The starting design was a nanobody modelled against a DNA-binding response regulator from Nocardioidaceae, sitting across strands and a helix near the target's N-terminus. Nothing here was made or tested at the bench: structures and binding effects alike are predictions.

Target sequence: MISVLLADGHDVVRVGVRTVLQPEPDIEVVGEARTAAEARPLIATLRPDVLILDAHLPDSSGVALCREALAIKSDIRCMILATDADDEVMSQAIMAGAAGYVLKQIEATSLVSGVRLVASGHTLFDPEAAAKVVHNVEERRRMHEVVAELTPQQRRILVLLAEGISNRQIADRLVLAEKTVKNHITGLLAKLGVSHRTQAALMASQLLEDGVVPRPAPPADDTRQVKGPGPNGGPVPPHPRGPAPSRASNRSR

Starting nanobody: EVQLVESGGGLVQPGGSLTLSCAASGFTISTYIMAWYRQAPGKKRELVAGIYTSGWTRYMDSVKGRFTISRDNAKNSVYLQMNSLRAEDTAVYYCAAIDPTPPNELYWGQGTLVTVSS

Predicted starting complex, target first:
Amino acid sequence: MISVLLADGHDVVRVGVRTVLQPEPDIEVVGEARTAAEARPLIATLRPDVLILDAHLPDSSGVALCREALAIKSDIRCMILATDADDEVMSQAIMAGAAGYVLKQIEATSLVSGVRLVASGHTLFDPEAAAKVVHNVEERRRMHEVVAELTPQQRRILVLLAEGISNRQIADRLVLAEKTVKNHITGLLAKLGVSHRTQAALMASQLLEDGVVPRPAPPADDTRQVKGPGPNGGPVPPHPRGPAPSRASNRSR
Amino acid sequence: EVQLVESGGGLVQPGGSLTLSCAASGFTISTYIMAWYRQAPGKKRELVAGIYTSGWTRYMDSVKGRFTISRDNAKNSVYLQMNSLRAEDTAVYYCAAIDPTPPNELYWGQGTLVTVSS
Repeated sequence: MISVLLADGHDVVRVGVRTVLQPEPDIEVVGEARTAAEARPLIATLRPDVLILDAHLPDSSGVALCREALAIKSDIRCMILATDADDEVMSQAIMAGAAGYVLKQIEATSLVSGVRLVASGHTLFDPEAAAKVVHNVEERRRMHEVVAELTPQQRRILVLLAEGISNRQIADRLVLAEKTVKNHITGLLAKLGVSHRTQAALMASQLLEDGVVPRPAPPADDTRQVKGPGPNGGPVPPHPRGPAPSRASNRSR
Repeated sequence: EVQLVESGGGLVQPGGSLTLSCAASGFTISTYIMAWYRQAPGKKRELVAGIYTSGWTRYMDSVKGRFTISRDNAKNSVYLQMNSLRAEDTAVYYCAAIDPTPPNELYWGQGTLVTVSS
């Protein structure tokens, strides 16, 4: 017997899914919710085997609710229903520990068989999209390892390369001889596996954006831009790119 | 003035039996999922048994074959027959009523203590 909780903001979708699943003798729809806020207490009290959830809830993403559900019940099987094939949302779902990502256009017999497969421990993801996620996770892990092997000076130089400044400017900032900076850059390039400073600068920019390398704290006199930035398109402050989504998704508490 | 009132708890020897009752007032249980939860000292509250509006029942693994949940919609009441009681069944037992549809009203009783003497 498979207990199913359904979370979707659209009444017609919930009615449709319930109507498809309700005749099945091994499946019980034990509850419905319109929002993540309604779903959380139901997950805790009903402890469903399968959670079917919309990719976009009114108050949260389905991926975020999937992470929360797994924190409450570590063996819950989450199926995310979506209107579109979206590789980014699917990647996030896989990393969150979801059991499936399925389009709402699914036929009734496919929804029923999907619930049974997911409940038995199978996953329902497009194989090509799943392969992309595995590759991206492995590449990010590899870059974390490379960054961990950098010397403190190489790490400082890596951050400065992302700013696009010259060896002389780096040397001035670090109070080093320019030749010493060149030697550090040569070692840094070798560790990064790239041949040219431009490649290292691009890689450094990406590592900062992805949160693999922490951004240095701004200087103490860099106030919250109360200096009147004007109408220009000045540098946009870095937005937070913490690793929280990937870490929170795989652990129950 | 919604209430769930549990009764039937008490002290029992290992291997004994108890019947817990839960009487609802202020609402009708017929459209609700009714469940029994328990909480032992120092542990989290856990689902013991549930009975759905369809009549389908669910049990935690450790109580399967020993406990039976039932409902009587005419008496607005839910029961938990507990047989072959063990020391590890000692807990406060709570009745719960869960509306399976939005806005998903959830009601709890005050609890009844079951003590299985060692």

Residues are numbered sequentially along each chain, not by an antibody scheme. In CDR2, Y52, S54 and W56 gathered around target E28, while R58 paired with target D49 but lay near the like charge of target K73. In CDR3, P100 and N104 hydrogen-bonded to the backbone of target E32, and P102 rested on target E32, A33 and R34. Binder I33, Y37 and I98 covered the helix end at target T45 and L46.

Step 1 made W56R, and predicted binding was much stronger. The tryptophan had lain against target M1, S3 and E28. Arginine stayed on M1, hydrogen-bonded to its backbone and formed a salt bridge with E28, suggesting that this acidic spot suits a positive charge better than a ring. The pose shifted, bringing binder L47 onto target T45 and R47. This became the current lead.

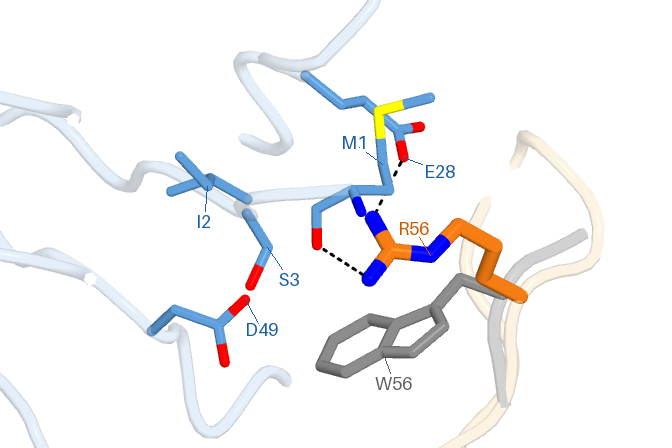
W56R near target M1, S3 and E28, with the old binder laid onto the new pose (old side chain gray, new orange, target blue). Dashes in these pictures mark polar contacts in a single prediction; some don't hold up in repeat predictions, and the text doesn't count them.

Step 2, P102E, underperformed the current lead in silico by a wide margin. Proline had fitted against target E32, A33 and R34, whereas the variant could not be placed reliably. Lost loop rigidity or repulsion from target E32 may have contributed.

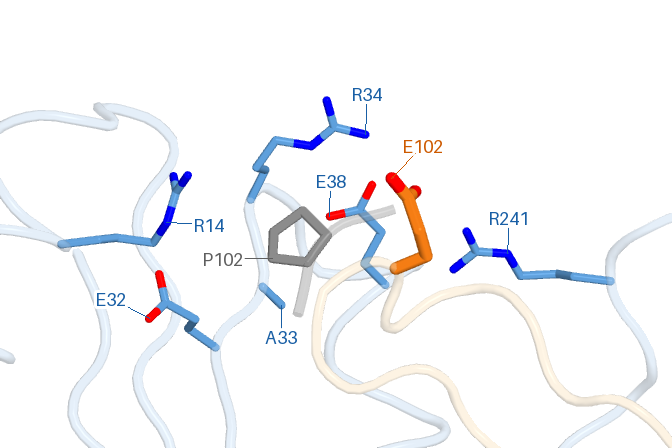
P102E laid onto the earlier pose, beside target E32, A33 and R34.

With Y52F+P100L in step 3, predicted affinity was far lower. Binder Y52 had touched target S3, V30 and L46 and hydrogen-bonded to the L46 backbone, while P100 had paired backbones with target E32. Phenylalanine lacks the hydroxyl and leucine frees the backbone, but no dependable pose emerged and neither edit could be singled out.

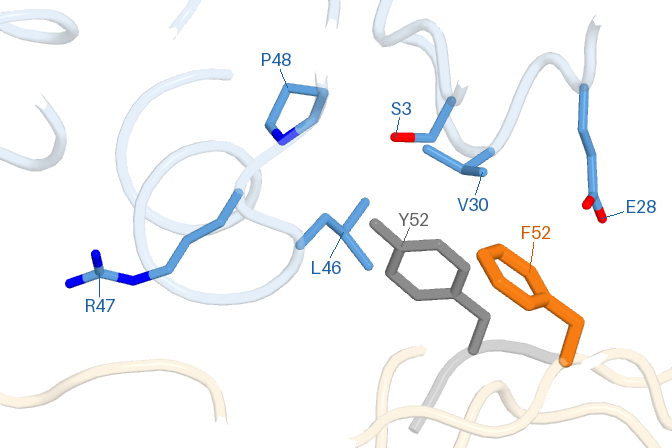
Y52F among target S3, V30 and L46.

Step 4 introduced R58Y+L106I, which outperformed the current lead in silico. Arginine had bonded to target S3, D49 and the R47 backbone. In a shifted pose, tyrosine instead lay along target T45, L46 and R47 and hydrogen-bonded to the T45 backbone, while binder M60 reached R47. Binder I106 only grazed target P41, where leucine had made firmer contact. A ring covering the helix end is a plausible source of the gain, though the edits were not separated. Both joined W56R in the current lead.

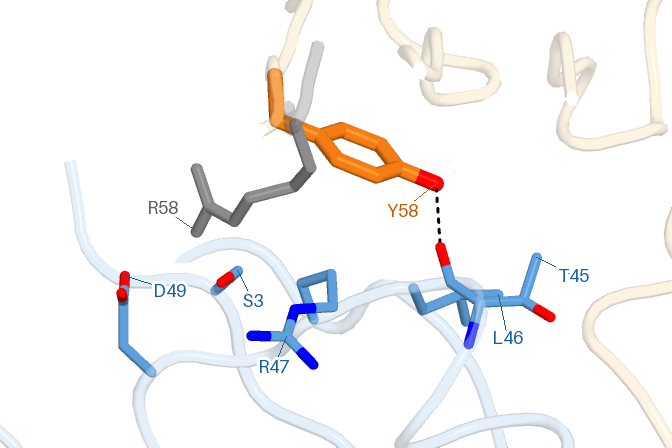
R58Y with target T45, L46, R47 and D49.

Predicted binding was much weaker after step 5, N104R. Like asparagine, arginine bonded to the target E32 backbone and touched target L42, so its own contacts did not explain the drop. The longer chain may have disturbed the wider fit: binder R56 traded target E28 for D49, and binder P102 left target A33.

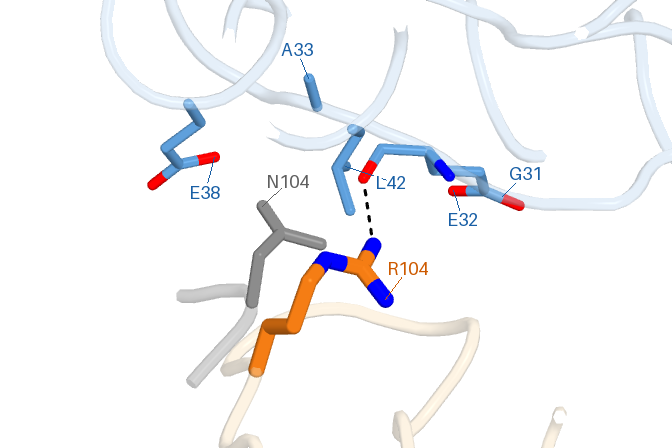
N104R beside target E32 and L42.

Step 6 tried P102Y, and predicted affinity was much lower. Tyrosine found no lasting contact in place of proline's seat on target E32, A33 and R34, and binder N104 lost its hold on target E32 and L42. A large ring apparently could not replace the compact one shaping this loop.

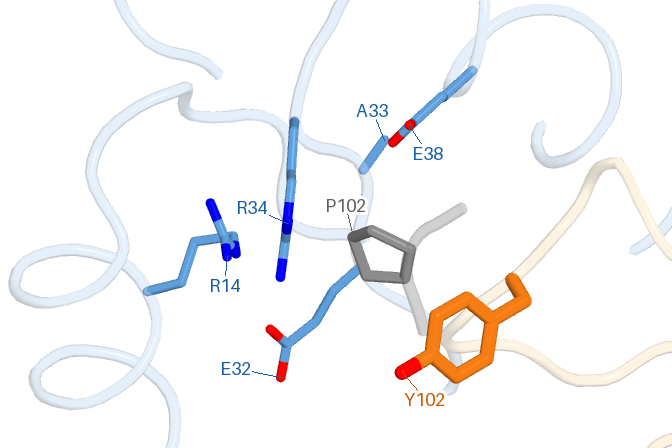
P102Y near target E32, A33 and R34.

D99S, in step 7, left predicted binding about the same. Both residues only brushed target L42, so the charge seemed to matter little. The pose moved, with binder I98 gaining target L42 and binder Y52 leaving target S3 and E28. The edit was not kept.

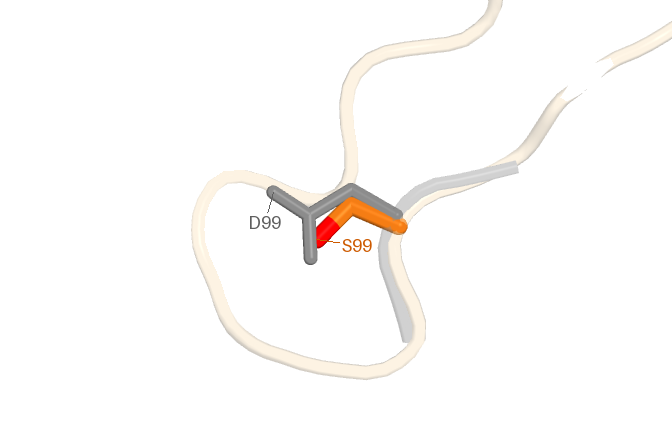
D99S, with the old binder laid onto the new pose and no target residue close enough to draw.

In step 8, P102R heavily underperformed in silico. Arginine kept none of proline's contacts with target E32, A33 and R34, and binder N104 again lost its backbone bond as the pose shifted. Acidic, aromatic and basic replacements had all fared poorly, pointing to proline's shape and rigidity more than to charge.

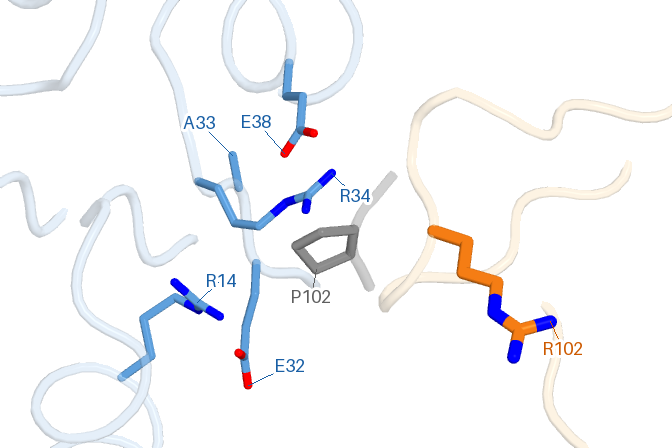
P102R alongside target E32, R34 and E38.

Step 9 combined I98V+N104G, with predicted affinity essentially unchanged. Valine kept isoleucine's contact with target T45 and added L46, while glycine gave up the bond to target E32 and scarcely reached L42. New hydrogen bonds from binder Y52 to target S3 and from the binder S54 backbone to target E28 may have compensated. Neither edit was carried forward.

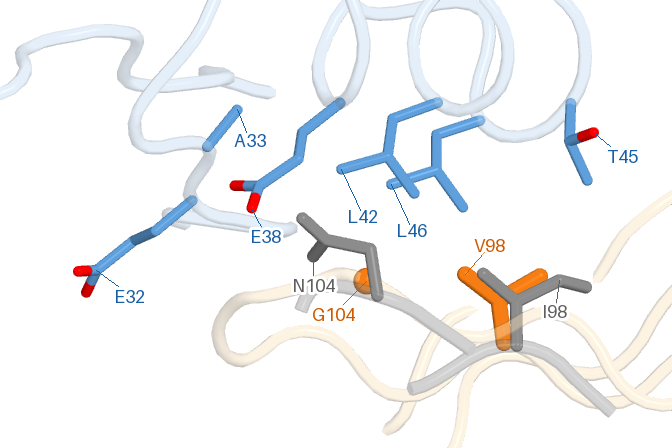
I98V+N104G with target E32, L42, T45 and L46.

For T53V+P102E in step 10, predicted binding was far weaker. Binder position 53, previously without stable contact, gained a backbone hydrogen bond to target E28. Glutamate, however, lost proline's contacts, and the links from binder R56 to target E28 and binder N104 to target E32 broke. Given step 2, P102E was the likelier cause.

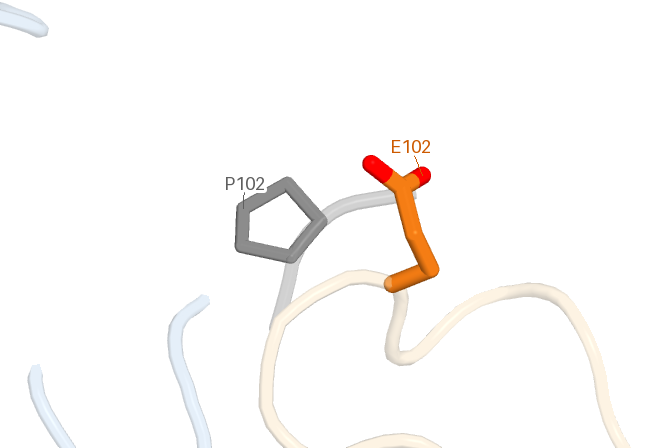
P102E, with the old binder laid onto the new pose and no target residue within drawing range.

Step 11, T53V+N104G, performed on a par with the current lead in silico and was not adopted. Valine merely skimmed target E28. Glycine again surrendered the bond to target E32, and the same CDR2 hydrogen bonds appeared as in step 9. The asparagine thus seemed dispensable, at least in these pairings.

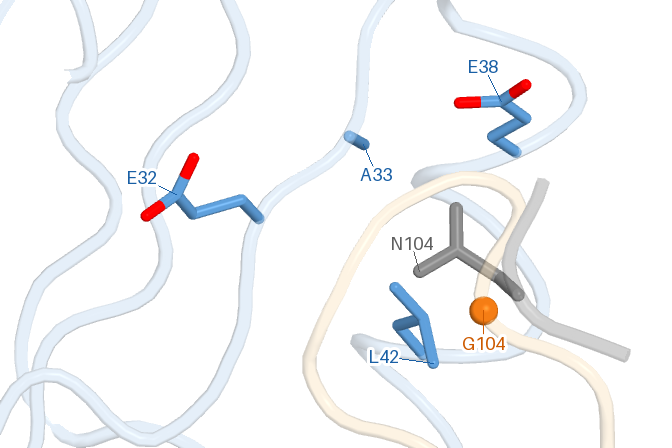
N104G near target E32 and L42.

Step 12 made P103K+N104Y and gave a much lower predicted affinity. Proline had lightly touched target R34 and E38, while lysine held no contact. Tyrosine lay on target P41 and L42 without asparagine's bond to E32, and binder P102 slipped off target A33. Either added bulk or the missing proline could have distorted the loop.

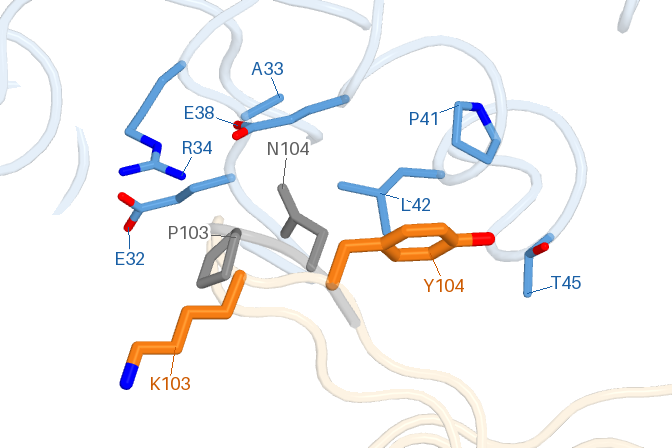
P103K+N104Y with target R34, E38, P41 and L42.

P103R+N104M followed in step 13 and greatly underperformed in silico. No trustworthy pose showed what replaced proline's light contacts or asparagine's bond to target E32. The result was consistent with limited room at binder position 104, although the proline change could also have been responsible.

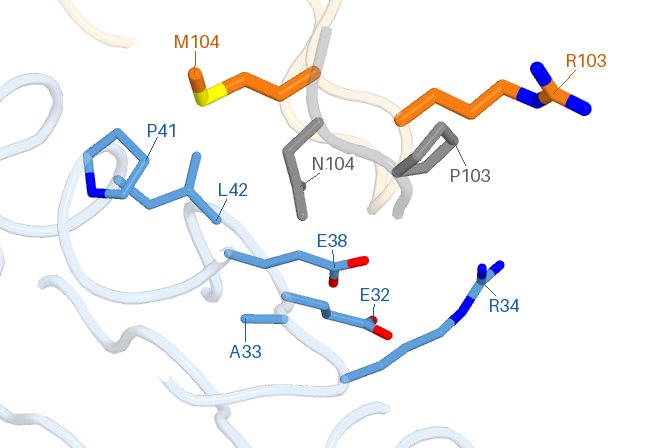
P103R+N104M near target E32, E38 and L42.

In step 14, Y52E+P100M made predicted binding much weaker, and the variant's placement was uncertain. It swapped a ring resting on target V30 and L46 for an acid near target E28, and removed the proline whose backbone met target E32. Either change could have been costly.

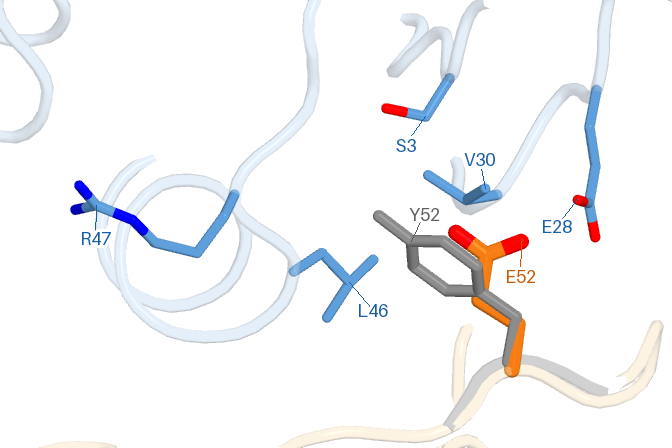
Y52E laid onto the earlier pose, among target E28, V30 and L46.

Predicted affinity was far lower with step 15, S54N+R56Y. Serine had hydrogen-bonded to target E28 and arginine had formed a salt bridge with it. The variant had no convincing pose, so disruption around E28 was a reasonable guess, with each edit's share unknown.

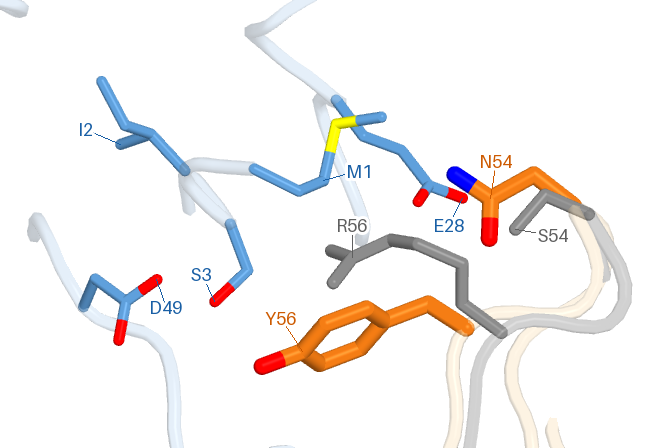
S54N+R56Y laid onto the earlier pose, near target M1 and E28.

Step 16 applied R56W+Y58R, which underperformed sharply in silico. Tryptophan returned to target M1, S3 and E28 without a salt bridge. Arginine bonded to the backbone of target L46 and R47 but lacked tyrosine's broad contact, and binder L47 came away from the target. Only L106I remained of the earlier edits, and it was evidently not enough to preserve the gains.

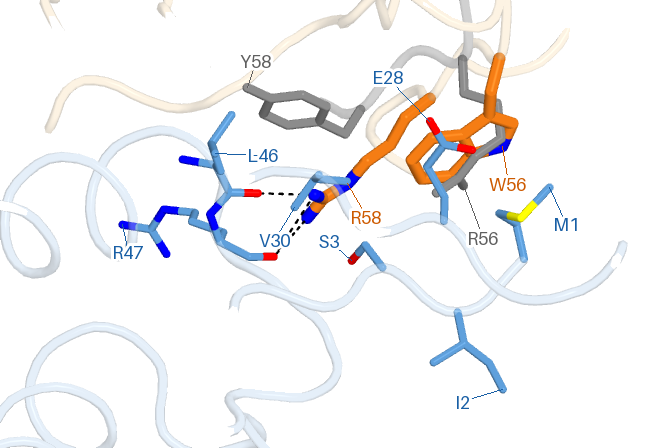
R56W+Y58R with target M1, E28, L46 and R47.

The best design overall was that of step 4, W56R+R58Y+L106I, with a confidently modelled interface and much stronger predicted binding than the start.

Final nanobody: EVQLVESGGGLVQPGGSLTLSCAASGFTISTYIMAWYRQAPGKKRELVAGIYTSGRTYYMDSVKGRFTISRDNAKNSVYLQMNSLRAEDTAVYYCAAIDPTPPNEIYWGQGTLVTVSS

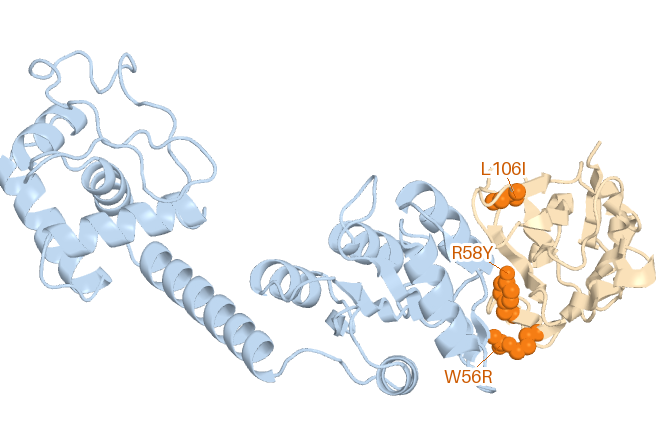
The whole final complex, with the target pale blue, the binder pale orange and the side chains changed from the start as orange spheres.

Against this target, the predictions favored a binder that engaged three neighboring patches. At target E28, they preferred a positive arginine at binder position 56, accompanied by the small, polar S54. Around target T45, L46 and R47, they favored tyrosines at binder positions 52 and 58, each offering a ring and a hydrogen bond to the backbone, supported by framework Y37, L47 and M60. Along target E32 to R34, they favored a compact CDR3 with proline at 102 and a small residue, asparagine or glycine, at 104.

The evidence was most direct for binder R56 and P102, since Y52, S54, Y58, P100 and P103 were examined only in paired edits. Binder positions 53, 98 and 99 tolerated the modest changes tried without benefiting. The predictions argued against replacing the CDR3 prolines, enlarging position 104, or giving up the salt bridge to target E28.